Mutating a minibinder against the peptidoglycan-binding protein LysM

The target is the peptidoglycan-binding protein LysM from Flavobacteriaceae, or possibly one domain of it. The site is a largely helical surface where aromatic and aliphatic side chains sit among charged ones.

Target sequence: MAFKESQGKYTAVNTLGYLGKYQFGRTTLQRFKIYNTQAFLNNPELQEKAFIALCKVNKWILRKDIQRSVGKTINGVKITESGILAAAHLSGAGNVKKFLRSNGAIRFADAYGATIQSYLKKFEGYDVSIIKANRFATV

Starting binder, 81 residues in three helices: DDDDDLEEQFEEYMEFIKKMFRRFKSKGGNLELAVIFLLFQMFNLFRIASFKRKKGGSKKVAEYTERMMKKLEEMLKELQQ

Modelled complex:
Amino acid sequence: MAFKESQGKYTAVNTLGYLGKYQFGRTTLQRFKIYNTQAFLNNPELQEKAFIALCKVNKWILRKDIQRSVGKTINGVKITESGILAAAHLSGAGNVKKFLRSNGAIRFADAYGATIQSYLKKFEGYDVSIIKANRFATV
Amino acid sequence: DDDDDLEEQFEEYMEFIKKMFRRFKSKGGNLELAVIFLLFQMFNLFRIASFKRKKGGSKKVAEYTERMMKKLEEMLKELQQ
């Protein structure tokens, strides 16, 4: 399989109606006032801006979970802010909440077979302090 | 050949990332956008590499993906110095 087929296409729409490189749901697009889905699919820069905004929203959503969990070890994995943000991007903030609140008893694998633990471990060593939590981040 | 196409695809993708990085870097006074952009490209590349390994994918794809992640990590370190 060629690399470009596997790297997430900006024009992708799956059978559940998720859109683009990062597979946005329509409620997420509506949060960012993106209503023209065809224009969104043809605009890589807009998709990247929406994803950046979602990161700031996710940091806000997870702010208490970060405060409670950073520094702990869960299932043998050290919990860090960068790890939580990576897992939120790749598995969704809701699933990260469930994983953290259950002390790792509730486990998730994404469609690609990677687990929340693998994301937490791989990305534990990055400084994300410059990223500002923002409930109302926009594109 | 598939290997030649693959290297070209990675080079094109890397050039796109550099273009977007420069655009976000020029817009941000505190570099926040550029940091988020680089980190999340690395997150996405890790997912791609994980997918390829699970499907019995090419060692070449995993190798190029790791090289790209390393280059992005270097860019991130330089940005935050």

Binder helix 2 runs across target I52, H89 and F123, while helix 1 reaches target F3 and E45 and helix 3 meets target Y126. Every structure and binding effect described here is computed, not measured. Each candidate is made from, and compared with, the best design so far, called the parent sequence.

1. Incorporating E73M/Q80Y is predicted to reduce affinity. In helix 3, binder E73 lies against target Y126 and hydrogen bonds to it, whereas methionine only grazes that residue. Y80 keeps the bond that Q80 makes to the target D127 backbone. The lost Y126 interaction is the likelier cause, though the mutations are not separated. The parent sequence stays.

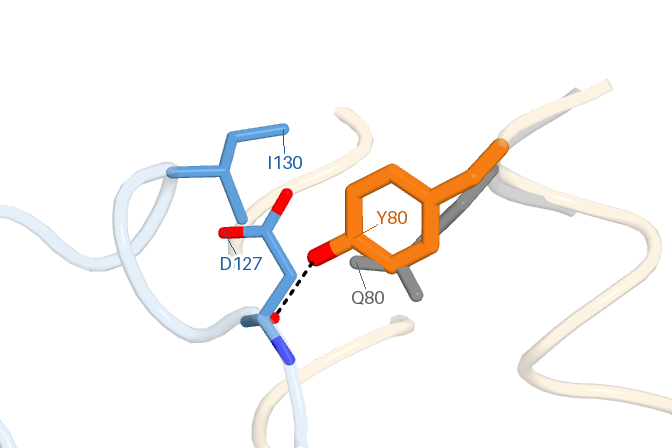
Q80Y near target D127 and I130, with the old side chain gray, the new one orange and target residues blue. Throughout, dashed lines are the polar contacts of just the one model drawn; the text follows the consensus of the predictions, so the two can differ.

2. Flag on E32W/F51M: a large predicted affinity loss. In helix 2, binder E32 forms a salt bridge with target K56, bonds to the K132 backbone and touches I130 and I131, while binder F51 rests on target Y112. The candidate cannot be placed reliably, so its contacts are unknown. Tryptophan cannot supply the salt bridge, but either mutation could be responsible, and both are dropped.

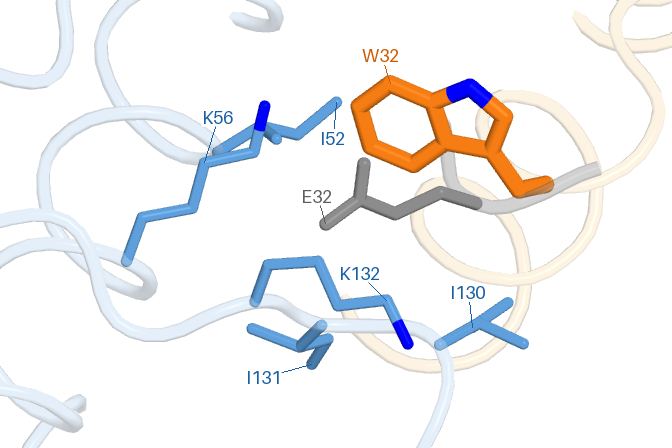
E32W with target I52, K56, I130, I131 and K132.

3. The F10L/E32R variant is predicted to bind the target worse. In helix 1, leucine gives up the contact of binder F10 with target F3. Of the glutamate's partners, R32 retains only target I130, and the whole binder shifts. A positive charge near target K56 is plausibly unwelcome, although the missing ring may also matter. Neither mutation is kept.

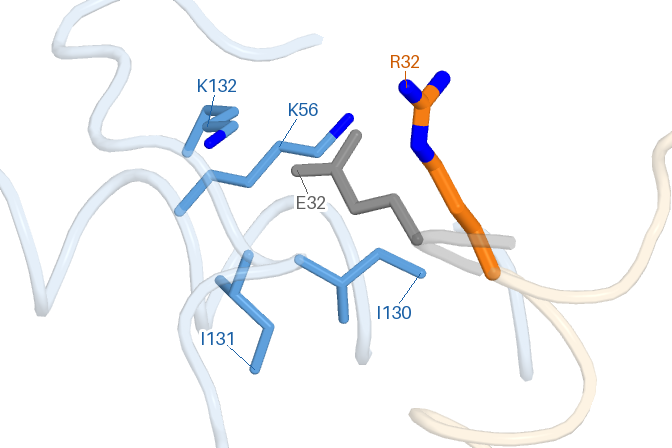
E32R with target K56, I130, I131 and K132.

4. Once F40I is made, the binder is expected to grip the target far more tightly than the parent sequence does. Midway along helix 2, binder F40 touches target F51, C55 and H89, and isoleucine keeps F51 and H89. Nearby, binder F37 gains target I52 and binder N44 gains target Y22, while binder M69 leaves target F123. The ring may simply be too bulky here, with isoleucine letting the helix settle while staying hydrophobic. F40I is carried forward.

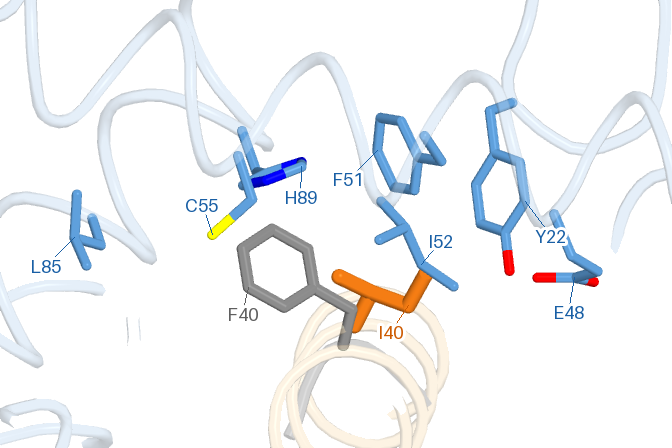
F40I among target Y22, F51, I52, C55 and H89.

5. Incorporating K77R is predicted to leave affinity about the same. Neither side chain makes lasting target contact from this helix 3 position, and the charge is unchanged. Binder M69 regains target F123 without evident benefit. The parent sequence keeps K77.

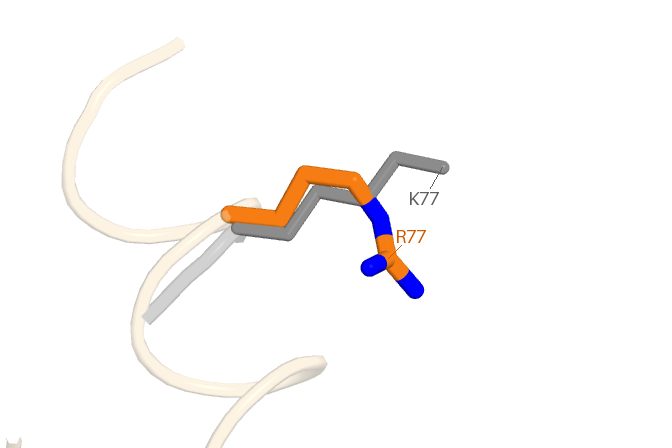
K77R, with no target residue close enough to draw.

6. Flag on F43A/Q80L: a predicted affinity gain. In helix 2, binder F43 contacts target L85, A86, H89, L90 and F123, while alanine reaches only L90 and F123. L80 trades the hydrogen bond to the target D127 backbone for packing against that residue. Binder V35, Y64 and T65 pick up target I131, F3 and Q7 respectively, though binder L39 loses target Y126. Removing bulk may again improve the seating, but neither mutation can be credited alone. Both join the parent sequence.

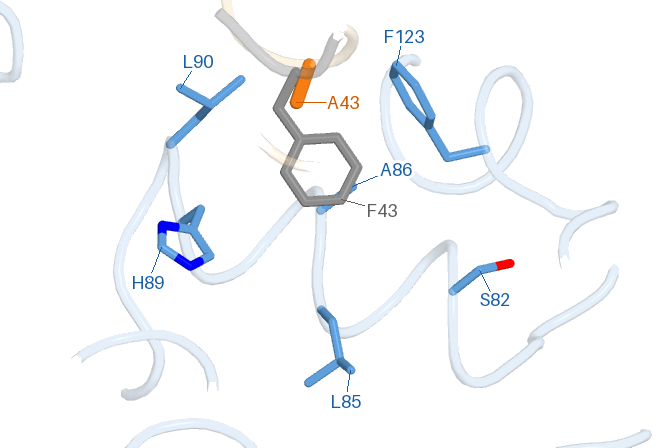
F43A among target L85, A86, H89, L90 and F123.

7. The F24R/F51H variant binds the target far worse in the prediction. Binder F24 in helix 1 covers target E48, K49 and I52, whereas arginine just brushes I52. Histidine preserves the contact with target Y112. Further along helix 1, binder L6 and Q9 lose target F3. This suggests the trouble lies in swapping a hydrophobic ring for a positive charge near target K49, though F51H may contribute. Both are discarded.

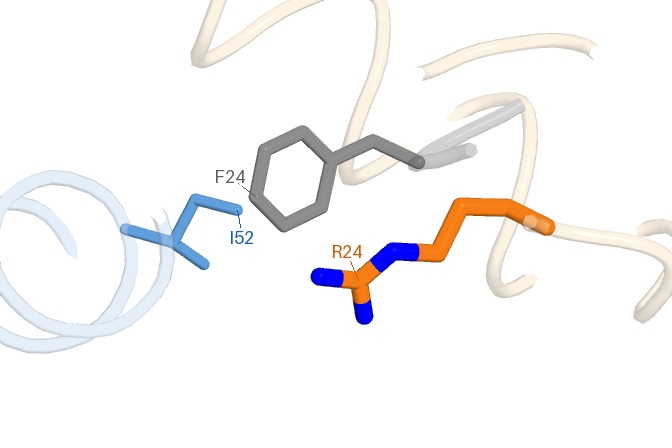
F24R near target I52, with the old binder laid onto the new pose.

8. With M20K, the binder is expected to hold the target more loosely than the parent sequence does. Binder M20 in helix 1 lies against target E48, and lysine instead forms a salt bridge with target E45. Binder Y13 also loses its hydrogen bond to target K21, and binder F16 leaves target Y10. The ion pair and some new packing elsewhere apparently fail to repay the disturbance along helix 1, so M20 stays.

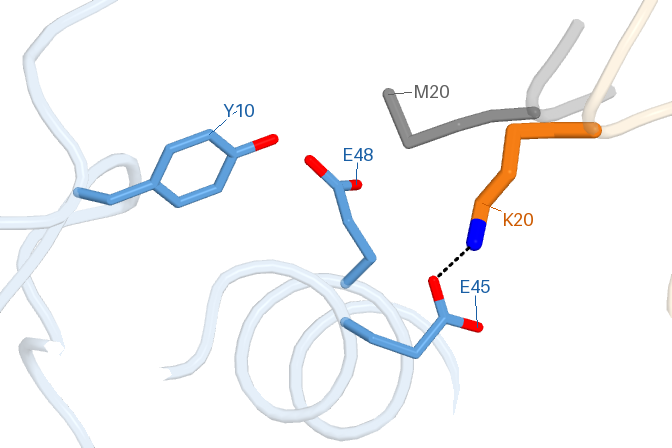
M20K with target Y10, E45 and E48.

9. Incorporating F46Y/K77R makes little difference to predicted affinity. In helix 2, tyrosine keeps the phenylalanine's contacts with target Y119, K122 and F123 but drops S118. R77 now reaches target Y126, while binder L6 and Q9 lose contacts with target F3 and K4 respectively. The effects may be small or may cancel, and neither mutation is adopted.

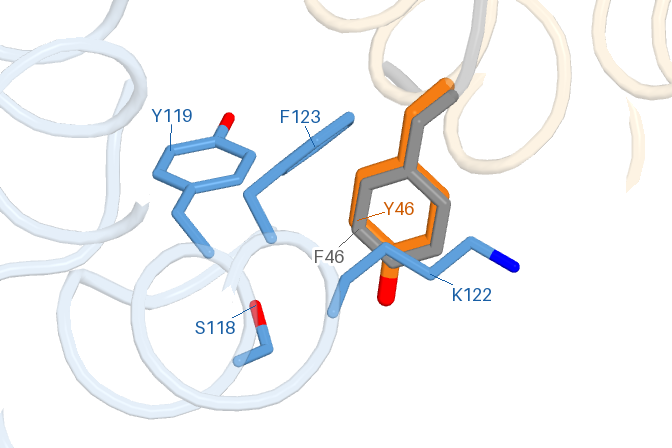
F46Y with target S118, Y119, K122 and F123.

10. Flag on K77R alone, now in the F40I/F43A/Q80L background: essentially no predicted affinity change. Arginine lies against target Y126, where lysine has no lasting partner. Arginine often pairs well with aromatic rings, but this added contact brings no evident gain. The parent sequence stands.

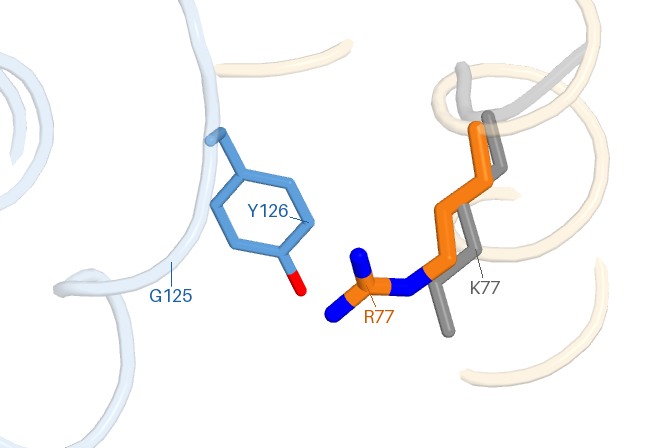
K77R beside target G125 and Y126.

11. The F51Y variant is predicted to bind the target about as well. Either ring at binder position 51 rests on target Y112, and the only loss is between binder F46 and target S118. The added hydroxyl seems tolerated without being useful, and the mutation is not kept.

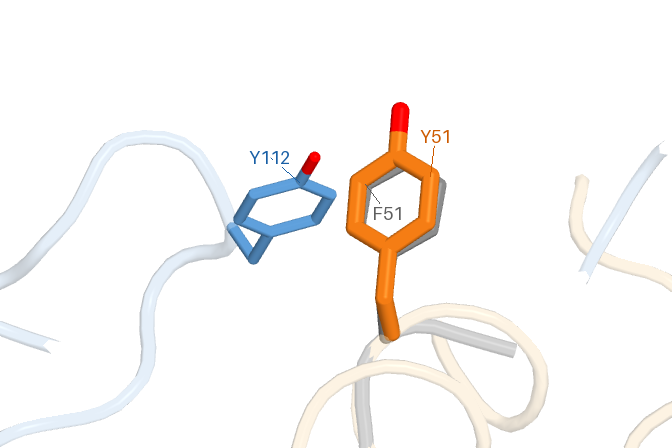
F51Y beside target Y112.

12. Once L33F/I48L is made, the modelled grip is looser than that of the parent sequence. Both positions are in helix 2. Binder L33 only skims target I52 and K56, while phenylalanine settles against I52. Binder I48 touches target Q7, but leucine moves to target F3 and S6. Binder K27 also loses its salt bridge to target E45. This candidate alone cannot apportion the loss, and both mutations are dropped.

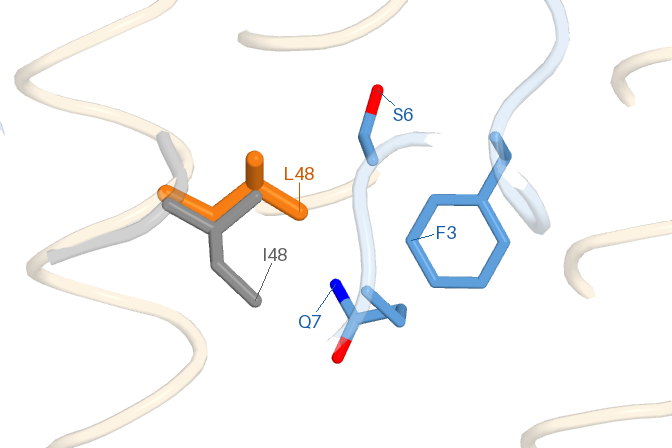
I48L with target F3, S6 and Q7.

13. Incorporating I48L by itself is predicted to reduce affinity. Leucine gives up target Q7 and scarcely reaches F3. In helix 3, binder Y64 and M68 lose target F3, and binder T65 loses its hydrogen bond to target Q7. The two side chains differ only in branching, so shape appears to matter here, which could also account for the previous candidate. I48 stays.

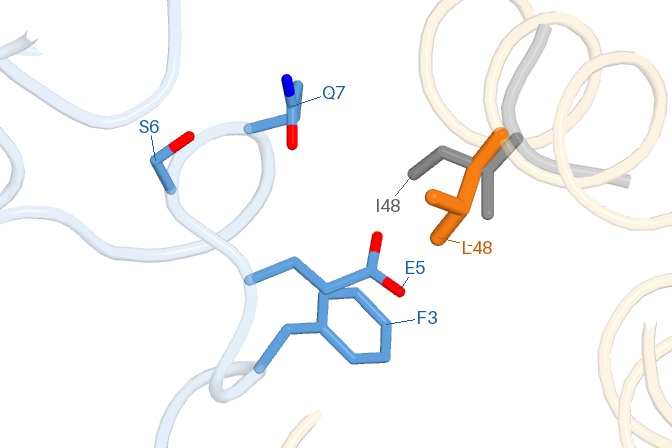
I48L with target F3, E5, S6 and Q7.

14. Flag on M69E: predicted affinity is about unchanged. Binder M69 in helix 3 leans on target K122, and glutamate turns that contact into a salt bridge, while binder F46 loses target S118. Charged groups must shed water to pair, which may explain the even trade. The parent sequence keeps methionine.

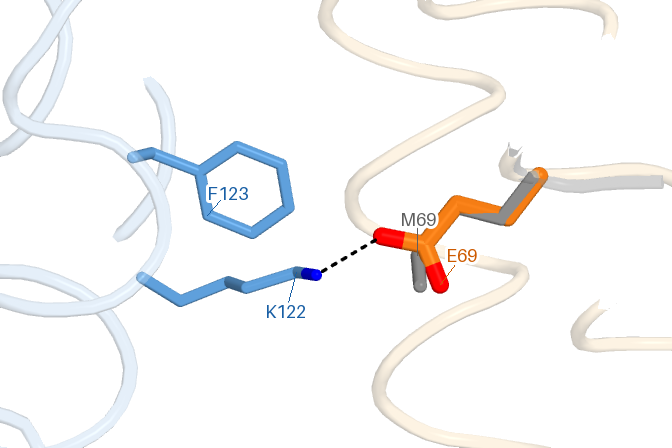
M69E beside target K122 and F123.

15. The F24Y/I36K variant is predicted to bind the target far worse. Binder I36 in helix 2 nestles among target I52, C55, K56 and I131, and binder F24 covers target E48, K49 and I52. No dependable pose emerges, so there are no new contacts to compare. Lysine in a mostly hydrophobic spot beside target K56 is the natural suspect, but F24Y is not tested alone. Neither is kept.

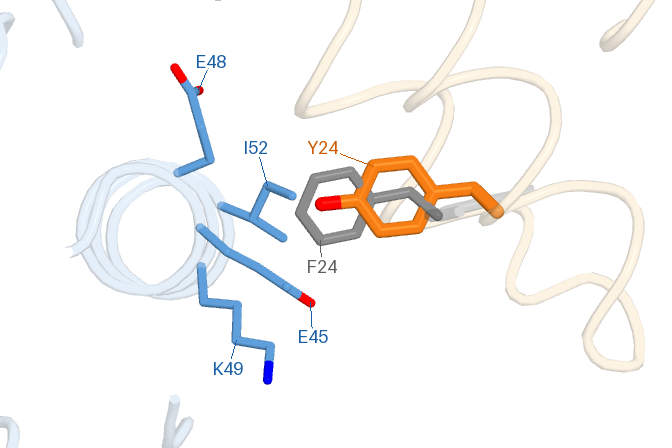
F24Y with target E45, E48, K49 and I52, the variant laid onto the earlier design's pose.

16. Once I40V/Q41D is made, the binder is expected to grip far more loosely than the parent sequence does. Valine keeps target F51 and H89 and exchanges I52 for C55. Next door in helix 2, binder Q41 hydrogen bonds to target Y22 and E48. Aspartate keeps the Y22 bond and gains a salt bridge to target K21, but puts a negative charge beside target E48. Binder F10 also loses target F3. Repulsion replacing a hydrogen bond is a reasonable explanation, though the smaller valine may share the blame. Both are discarded.

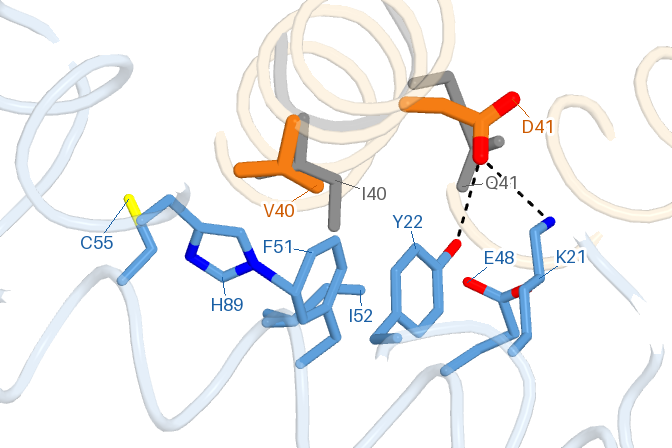
I40V/Q41D among target K21, Y22, E48, F51, I52, C55 and H89.

The best design overall is candidate 6, which carries F40I/F43A/Q80L. It is predicted to bind far better than the starting binder, with a confidently modelled interface.

Final sequence: DDDDDLEEQFEEYMEFIKKMFRRFKSKGGNLELAVIFLLIQMANLFRIASFKRKKGGSKKVAEYTERMMKKLEEMLKELLQ

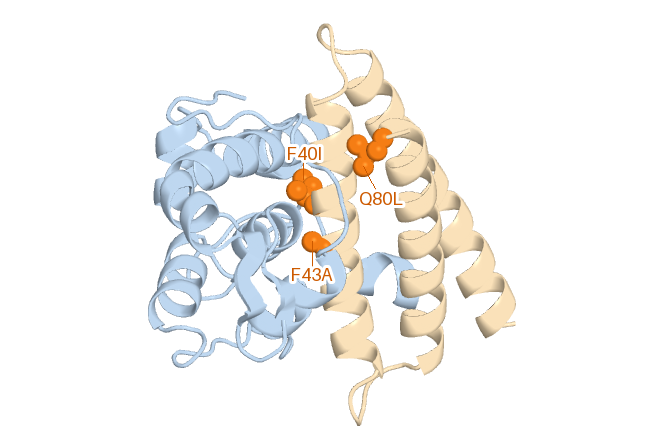
The whole final complex, with the target pale blue, the binder pale orange and the side chains that differ from the start as orange spheres.

For this target, the predictions favor a largely hydrophobic helix 2 face with carefully sized side chains. The clearest preference is isoleucine over phenylalanine at binder position 40, facing target F51 and H89. Alanine at binder position 43 and leucine at 80 are favored as a pair. Binder position 48 does better with isoleucine than leucine, while 46 and 51 supply aromatic contacts and appear to tolerate tyrosine.

Around that face, the predictions favor keeping binder M20, F24 and I36 nonpolar, E32 acidic beside target K56, Q41 neutral and bonded to target Y22 and E48, and E73 bonded to target Y126. Apart from M20, those preferences are inferred from paired mutations. Extra contacts from binder R77 or E69 bring no predicted gain. The changes to avoid, as modelled, are putting charges in place of hydrophobic packing at binder positions 20, 24 and 36, and placing like charges beside target E48 or K56.